Side-chain chemistry of an antibody Fv against a HeH/LEM domain

A binder at this site had to satisfy several positively charged side chains while covering a small nonpolar patch and pairing with exposed backbone. The target was a HeH/LEM domain-containing protein from Alcaligenaceae. Nothing was measured experimentally; all structures and binding effects are computational predictions.

Target sequence: MKILYTTKHQDIPAGLSVRNPQYFEKPEQGVKAVYVDGDYPNIVQAYQGLGVDVEVVTIGDAEQAPVDPTDMGLPALRKHLKALGIEFDPKATKDELLALLPPKE

Starting Fv: VH: QVQLVQSGAEVKKPGSSVKVSCKASGYTFTDADIHWVRQAPGQGLEWMGEIQPSSGSTDYNQRFKGRVTITADESTSTAYMELSSLRSEDTAVYYCARSIYDLEGAFDIWGQGTLVTVSS VL: DIVMTQTPLSLSVTPGQPASISCRSSQSLQLGNRFTGLHWYLQKPGQSPQLLIYEVSNRFSGVPDRFSGSGSGTDFTLKISRVEAEDVGVYYCMQALFHPFTFGQGTKLEIK

Co-folded model of the target and the binder:
Amino acid sequence: MKILYTTKHQDIPAGLSVRNPQYFEKPEQGVKAVYVDGDYPNIVQAYQGLGVDVEVVTIGDAEQAPVDPTDMGLPALRKHLKALGIEFDPKATKDELLALLPPKE
Amino acid sequence: QVQLVQSGAEVKKPGSSVKVSCKASGYTFTDADIHWVRQAPGQGLEWMGEIQPSSGSTDYNQRFKGRVTITADESTSTAYMELSSLRSEDTAVYYCARSIYDLEGAFDIWGQGTLVTVSS
Amino acid sequence: DIVMTQTPLSLSVTPGQPASISCRSSQSLQLGNRFTGLHWYLQKPGQSPQLLIYEVSNRFSGVPDRFSGSGSGTDFTLKISRVEAEDVGVYYCMQALFHPFTFGQGTKLEIK
Repeated sequence: MKILYTTKHQDIPAGLSVRNPQYFEKPEQGVKAVYVDGDYPNIVQAYQGLGVDVEVVTIGDAEQAPVDPTDMGLPALRKHLKALGIEFDPKATKDELLALLPPKE
Repeated sequence: QVQLVQSGAEVKKPGSSVKVSCKASGYTFTDADIHWVRQAPGQGLEWMGEIQPSSGSTDYNQRFKGRVTITADESTSTAYMELSSLRSEDTAVYYCARSIYDLEGAFDIWGQGTLVTVSS
Repeated sequence: DIVMTQTPLSLSVTPGQPASISCRSSQSLQLGNRFTGLHWYLQKPGQSPQLLIYEVSNRFSGVPDRFSGSGSGTDFTLKISRVEAEDVGVYYCMQALFHPFTFGQGTKLEIK
């Protein structure tokens, strides 16, 4: 099992179990690797003391991978386009808004 | 002043269709989206779909799988929801609701609800 | 579909006491730093739902300041600092991030 300790609300990569580091009490059993998002030296020391690989990471809210925009509602899609700096008509249809997105590549 | 006023209660037989109206007043009809939400007796809320009245563009909850049709008539400021092939499980109160751009997809104005009863 | 799970499903509160309602989503409601799409409604007995809180924490016009919302990611909370008799009804969270929009199953608030 591989664990990510984070308080952030991002899509979780496949193969990681998520824990809230603010409620940490003790290391879990059967853990092969730990990722810690933020400054939690108690968690790092506890797992390193057990010989478990630990990596401190930063889960960036501003650097998140985009979700599939075809499943977004109109409010979310408008916010997504605005965050990309793309101009759009407030009355545009969902299909018109989706057509403004850059190609996936 | 902003209102959504719905058509009256209906009693329908299984296999028939119902069309509920939702008349908007107190705002520019094409400046907001209209959503339809239903509530079976003693149950929670279920989103059925939406329409942008400015274009007629719709999005549906696939749970209804082509049984629901949402339309809008700009000239009368009225949205419609039609549910076909009615079953007893479609007995519910049907609401229309408005969303405006500034409220992040929240529904700020709701119609009074329309009870649709499906029984033999 | 995103499943919205509310706890508790029923809450009985002495007037003047606080109340807290949890709403959890089956996946993160995070779209960058800017949008969550998590809203709260109250349905008073015999009435249509009414908007209380939009986008996690913003009180809608006319909503008393004893209502507050908080949370992020998958965990959201509606708090009533001091429950009054007029607060009786069923509280729903809703996500408006992804189609189809989905509601929690509701939390019925009663006066003890």

Numbering is sequential along each chain. Each mutant was built on and compared with the incumbent, the best design up to then.

1. Light-chain Phe98, in CDR-L3, lay against target Val67, Asp71 and Met72. With Phe98 to Arg, predicted binding came out weaker than for the incumbent. No reliable pose emerged, but a charged group probably suited this partly nonpolar patch poorly.

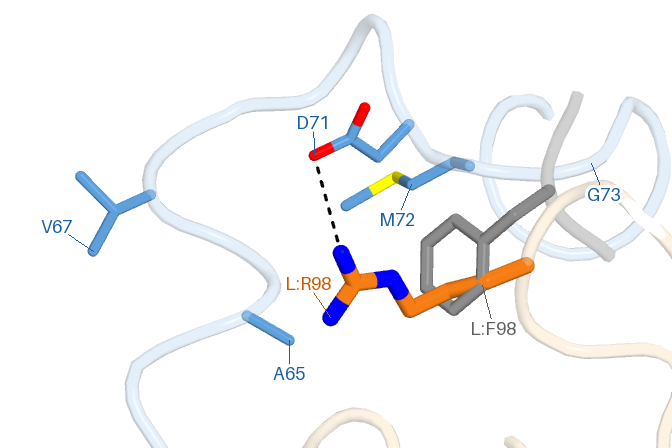
Light-chain Phe98 (gray) to Arg (orange), with target Val67, Asp71 and Met72 in blue. The close-ups each come from a single predicted structure, whose polar contacts are dashed; the discussion ignores those that don't recur across predictions.

2. Light-chain His99, in CDR-L3, paired backbones with target Asp71, covered Gly73 and hydrogen-bonded to Lys94. When His99 to Ser was applied, binding was expected to weaken. The complex could not be modelled confidently; serine may have been too small to replace the ring's packing.

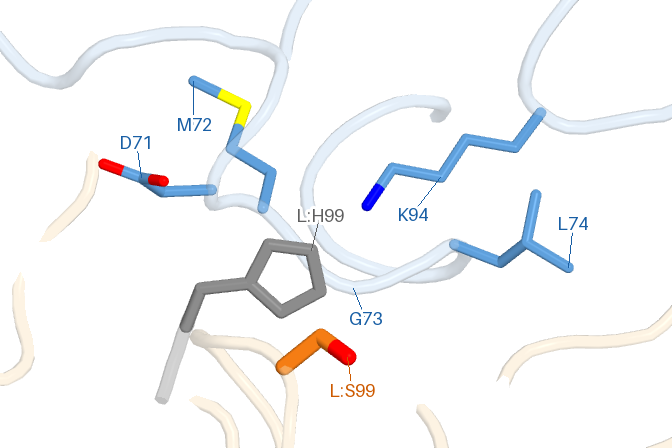
Light-chain His99 to Ser, with target Asp71, Gly73 and Lys94.

3. Heavy-chain Thr30, in CDR-H1, only grazed target Lys91. For Thr30 to Trp, the predicted consequence was far worse binding. There was no dependable pose, and so slight an original contact does not explain the loss.

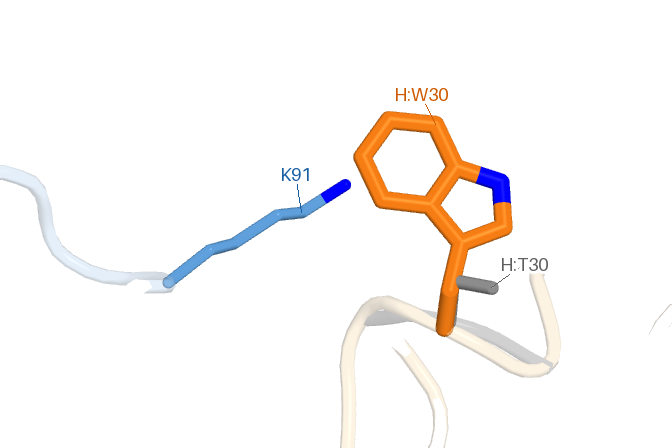
Heavy-chain Thr30 to Trp, overlaid on the earlier pose, with target Lys91.

4. Heavy-chain Asp59 to Glu (CDR-H2) came with light-chain Ala96 to Val (CDR-L3). The aspartate had brushed target Lys94; the alanine had no stable contact. With both substitutions, computed binding came out stronger, and this mutant became the incumbent. The pose shifted, Glu59 still only brushed target Lys94, and Val96 lightly met target Gly73 and Ala76. The overall fit may have improved, but neither substitution can be credited alone.

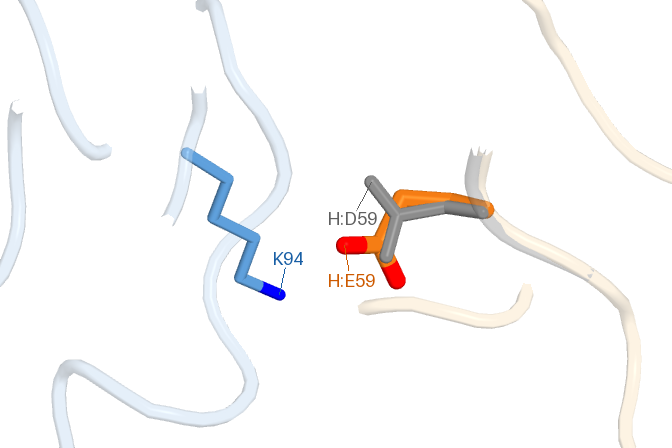
Heavy-chain Asp59 to Glu, overlaid in the new pose, with target Lys94.

5. Light-chain Arg34, in CDR-L1, scarcely reached target Lys79. When Arg34 to Tyr was applied, binding was predicted to strengthen, and the substitution was kept. The tyrosine rested along the target helix on Lys79, His80 and Ala83, hydrogen-bonding to His80. It probably helped by adding packing and a polar contact while removing a positive charge near a lysine.

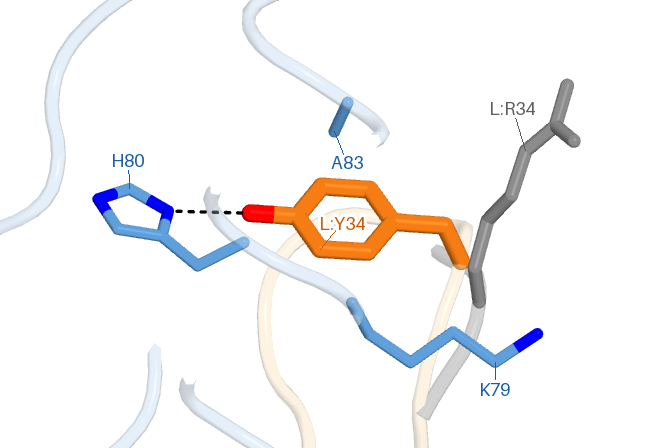
Light-chain Arg34 to Tyr, with target Lys79, His80 and Ala83.

6. Heavy-chain Glu59 to Gln was paired with light-chain Asn33 to Tyr (CDR-L1). The glutamate had grazed target Lys94, and the asparagine by now lacked a steady partner. The prediction was that binding held, so the incumbent stayed. Gln59 still grazed target Lys94, Tyr33 reached target Pro13, Leu16, Tyr35 and Ile59, and light-chain His99 added contacts with target Met72 and Lys94. Why these brought no net gain was unclear.

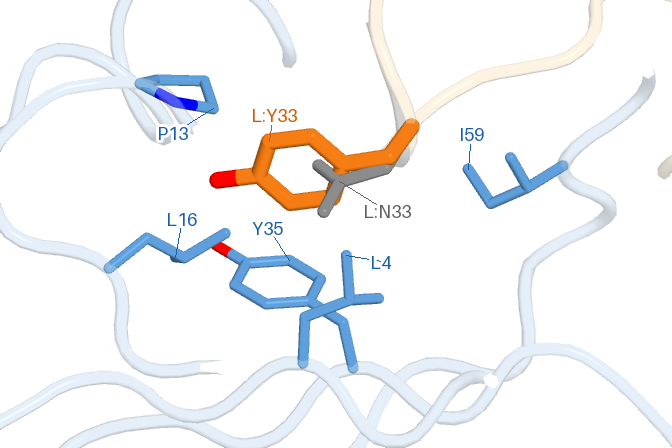
Light-chain Asn33 to Tyr, overlaid in the new pose, with target Pro13, Leu16, Tyr35 and Ile59.

7. Heavy-chain Ser55 to Ala (CDR-H2) accompanied light-chain His99 to Ser. Ser55 had skimmed target Thr93, while His99 engaged target Asp71, Gly73 and Lys94. With this pair, modelled binding came out weaker. Ala55 stayed near target Thr93, but Ser99 kept only the backbone hydrogen bond. The pose moved and other contacts were traded, with heavy-chain Glu59 gaining a salt bridge to target Lys94. Given mutant 2, the lost ring was the likelier cause.

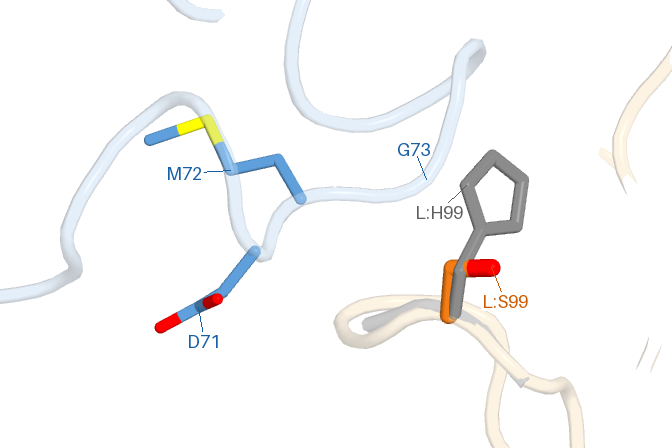
Light-chain His99 to Ser, overlaid in the new pose, with target Asp71, Met72 and Gly73.

8. Heavy-chain Ser57 (CDR-H2) sat against target Thr93, and light-chain Gln30 (CDR-L1) shared a backbone hydrogen bond with target Ala14. When Ser57 to Asn and Gln30 to Trp were applied, binding was expected to weaken. Asn57 preserved its contact, whereas Trp30 found no lasting one. The missing backbone bond may have mattered, though neither substitution was tested alone.

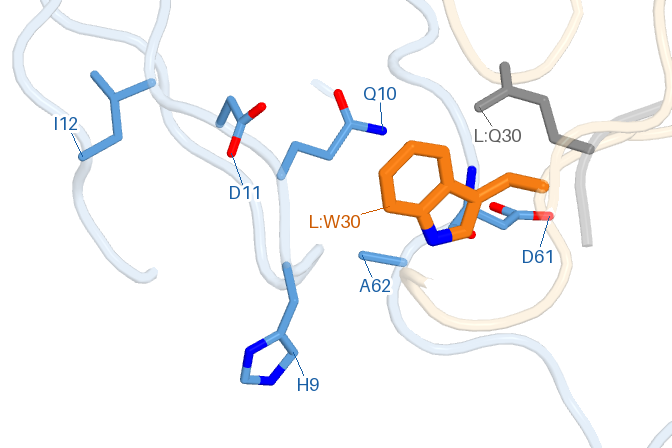
Light-chain Gln30 to Trp, with target His9, Gln10, Asp11 and Ile12.

9. Heavy-chain Asp33 (CDR-H1) formed a salt bridge with target Arg78, and heavy-chain Ser54 (CDR-H2) leaned on target Lys91. For Asp33 to Tyr with Ser54 to Arg, the computed consequence was far worse binding. Tyr33 met target Leu74, and Arg54 bridged to target Asp89 and hydrogen-bonded to the Lys91 backbone. However, the bridge to target Arg78 vanished, and heavy-chain Gln52 let go of target Leu74 and Ala92. Those losses probably outweighed the gains.

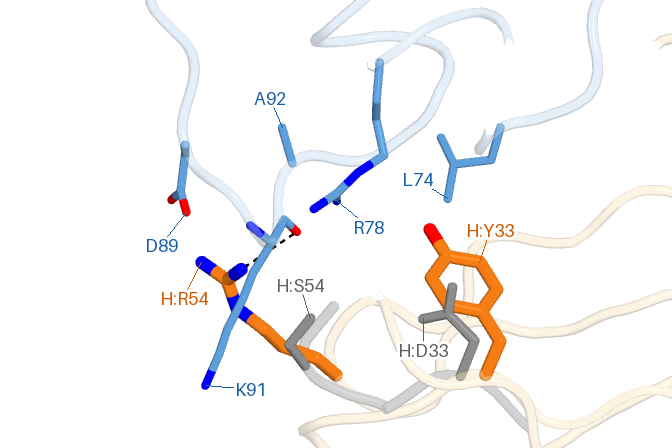
Heavy-chain Ser54 to Arg and Asp33 to Tyr, with target Leu74, Arg78, Asp89 and Lys91.

10. Light-chain Tyr34 covered target Lys79, His80 and Ala83, while light-chain Leu97 (CDR-L3) paired backbones with target Gly73. With Tyr34 to Ile and Leu97 to Asn, predicted binding came out weaker. In a shifted pose, Asn97 retained the backbone bond, but Ile34 lost target His80 and light-chain Phe101 left target Gly73. This suggested that the tyrosine's reach mattered, although Asn97 could share the blame.

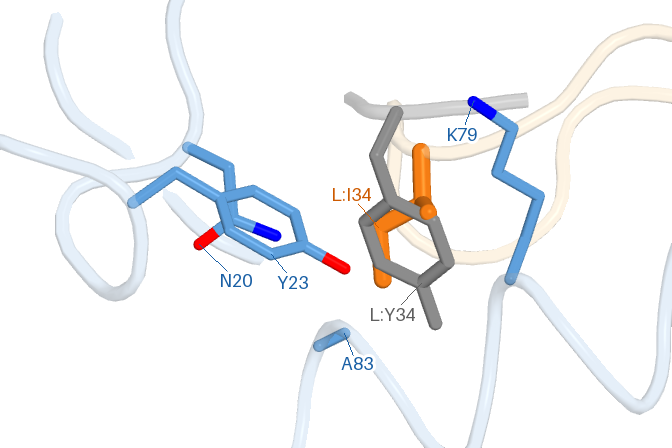
Light-chain Tyr34 to Ile, overlaid in the new pose, with target Lys79 and Ala83.

11. Light-chain Phe98 still lay against target Val67, Asp71 and Met72. When Phe98 to Ile was applied, binding was predicted to strengthen, giving a new incumbent. The isoleucine touched only target Asp71, so the contacts do not explain the gain. A compact nonpolar side chain may simply have fitted more easily than phenylalanine or arginine.

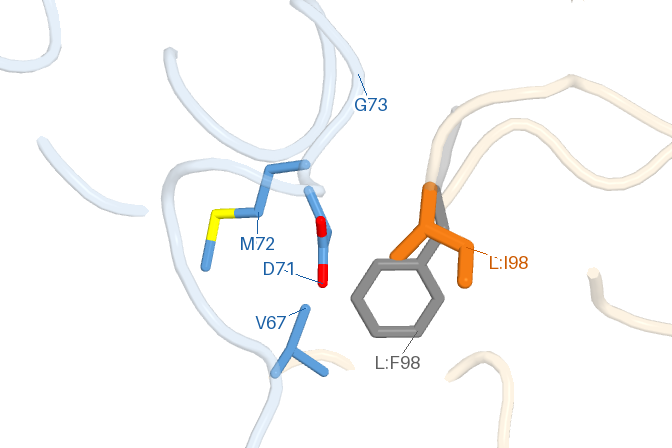
Light-chain Phe98 to Ile, overlaid in the new pose, with target Val67, Asp71 and Met72.

12. Light-chain His99 still engaged target Asp71, Gly73 and Lys94. For His99 to Tyr, the prediction was that binding held, and histidine stayed. The tyrosine kept the backbone bond, lay against target Met72, Gly73 and Lys94, and hydrogen-bonded to the target's Leu74 backbone. Either ring apparently supplied packing that serine could not.

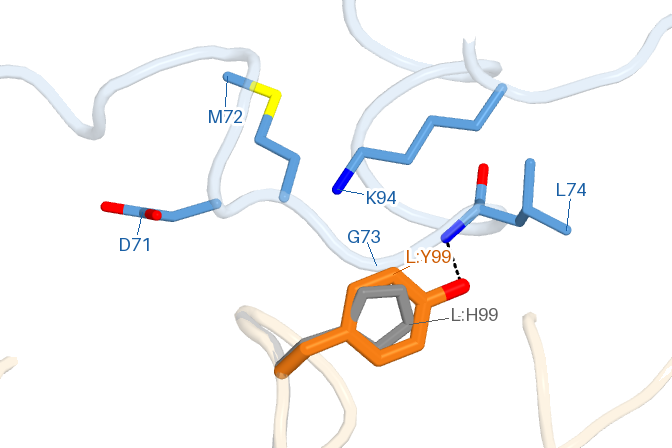
Light-chain His99 to Tyr, with target Met72, Gly73, Leu74 and Lys94.

13. Heavy-chain Thr30 and Gly105 (CDR-H3) made glancing contact with target Lys91 and Pro75, respectively. With Thr30 to Trp and Gly105 to Tyr, computed binding came out far weaker. Trp30 had no steady partner, while Tyr105 settled on target Pro75 and Lys79. Despite gains elsewhere, heavy-chain Asp31 lost its salt bridge to target Lys91, and heavy-chain Gln52 and Tyr101 left target Leu74 and Arg78. Added bulk may have displaced these loops; since Trp30 alone had fared badly, Tyr105 could not be judged.

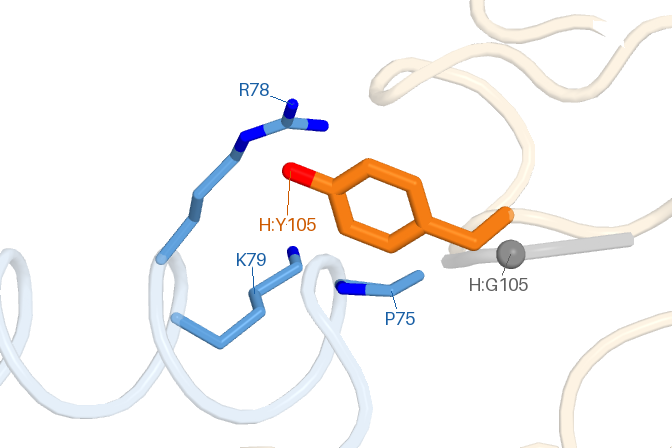
Heavy-chain Gly105 to Tyr, overlaid in the new pose, with target Pro75, Arg78 and Lys79.

14. Light-chain Asn33 had no persistent contact. When Asn33 to Tyr was applied alone, binding was expected to remain about the same, and the incumbent stood. The ring reached target Pro13, Leu16 and Ile59, and light-chain Ser28 met target Gln64. This surface outside the main site seemed to offer little.

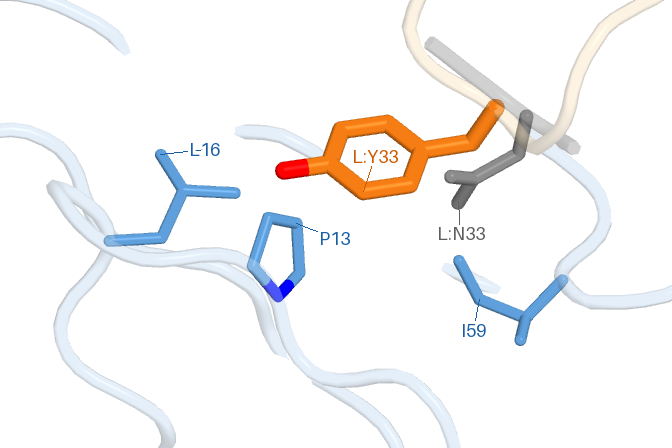
Light-chain Asn33 to Tyr, overlaid in the new pose, with target Pro13, Leu16 and Ile59.

15. For light-chain Asn33 to Ile, at the same unengaged position, the modelled consequence was roughly unchanged binding, and asparagine was retained. Ile33 touched target Pro13 and Ile59, while light-chain Tyr34 exchanged target Lys79 and His80 for target Tyr35. Gains and losses may have cancelled.

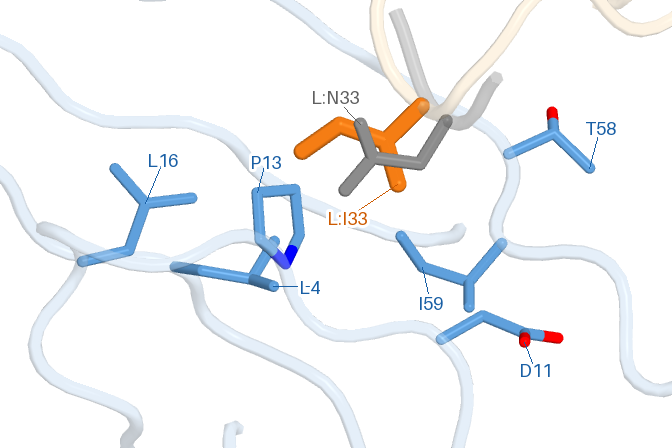
Light-chain Asn33 to Ile, overlaid in the new pose, with target Pro13, Thr58 and Ile59.

The best design was mutant 11, carrying heavy-chain Asp59 to Glu and light-chain Arg34 to Tyr, Ala96 to Val and Phe98 to Ile. Its predicted binding was far better than that of the starting Fv, with moderate confidence in the modelled interface.

Final Fv: VH: QVQLVQSGAEVKKPGSSVKVSCKASGYTFTDADIHWVRQAPGQGLEWMGEIQPSSGSTEYNQRFKGRVTITADESTSTAYMELSSLRSEDTAVYYCARSIYDLEGAFDIWGQGTLVTVSS VL: DIVMTQTPLSLSVTPGQPASISCRSSQSLQLGNYFTGLHWYLQKPGQSPQLLIYEVSNRFSGVPDRFSGSGSGTDFTLKISRVEAEDVGVYYCMQVLIHPFTFGQGTKLEIK

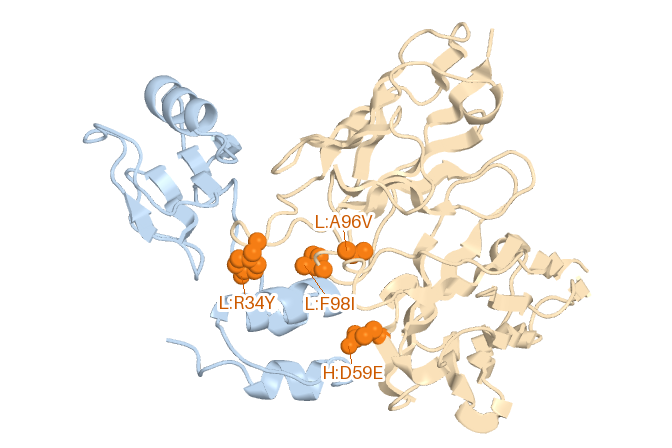
The whole final complex, with the target pale blue, the binder pale orange and side chains that differ from the start as orange spheres.

On the heavy chain, the predictions favor keeping acidic Asp31, Asp33 and Glu104 opposite target Lys91, Arg78 and Lys79, supported by Gln52 on target Leu74 and Ala92 and by Tyr101 on target Arg78 and Phe88. None of these was varied alone. Heavy-chain Glu59 and light-chain Val96 were favored as a pair.

On the light chain, they favor tyrosine at 34, beside the nonpolar Leu31 and Phe35 on the target helix, a compact nonpolar residue at 98, and a histidine or tyrosine ring at 99. The backbones at 97 and 99 should stay paired with target Gly73 and Asp71. The predictions argue against arginine at light-chain 34 or 98, serine at light-chain 99, tryptophan at heavy-chain 30, and new contacts made at the expense of the existing salt bridges.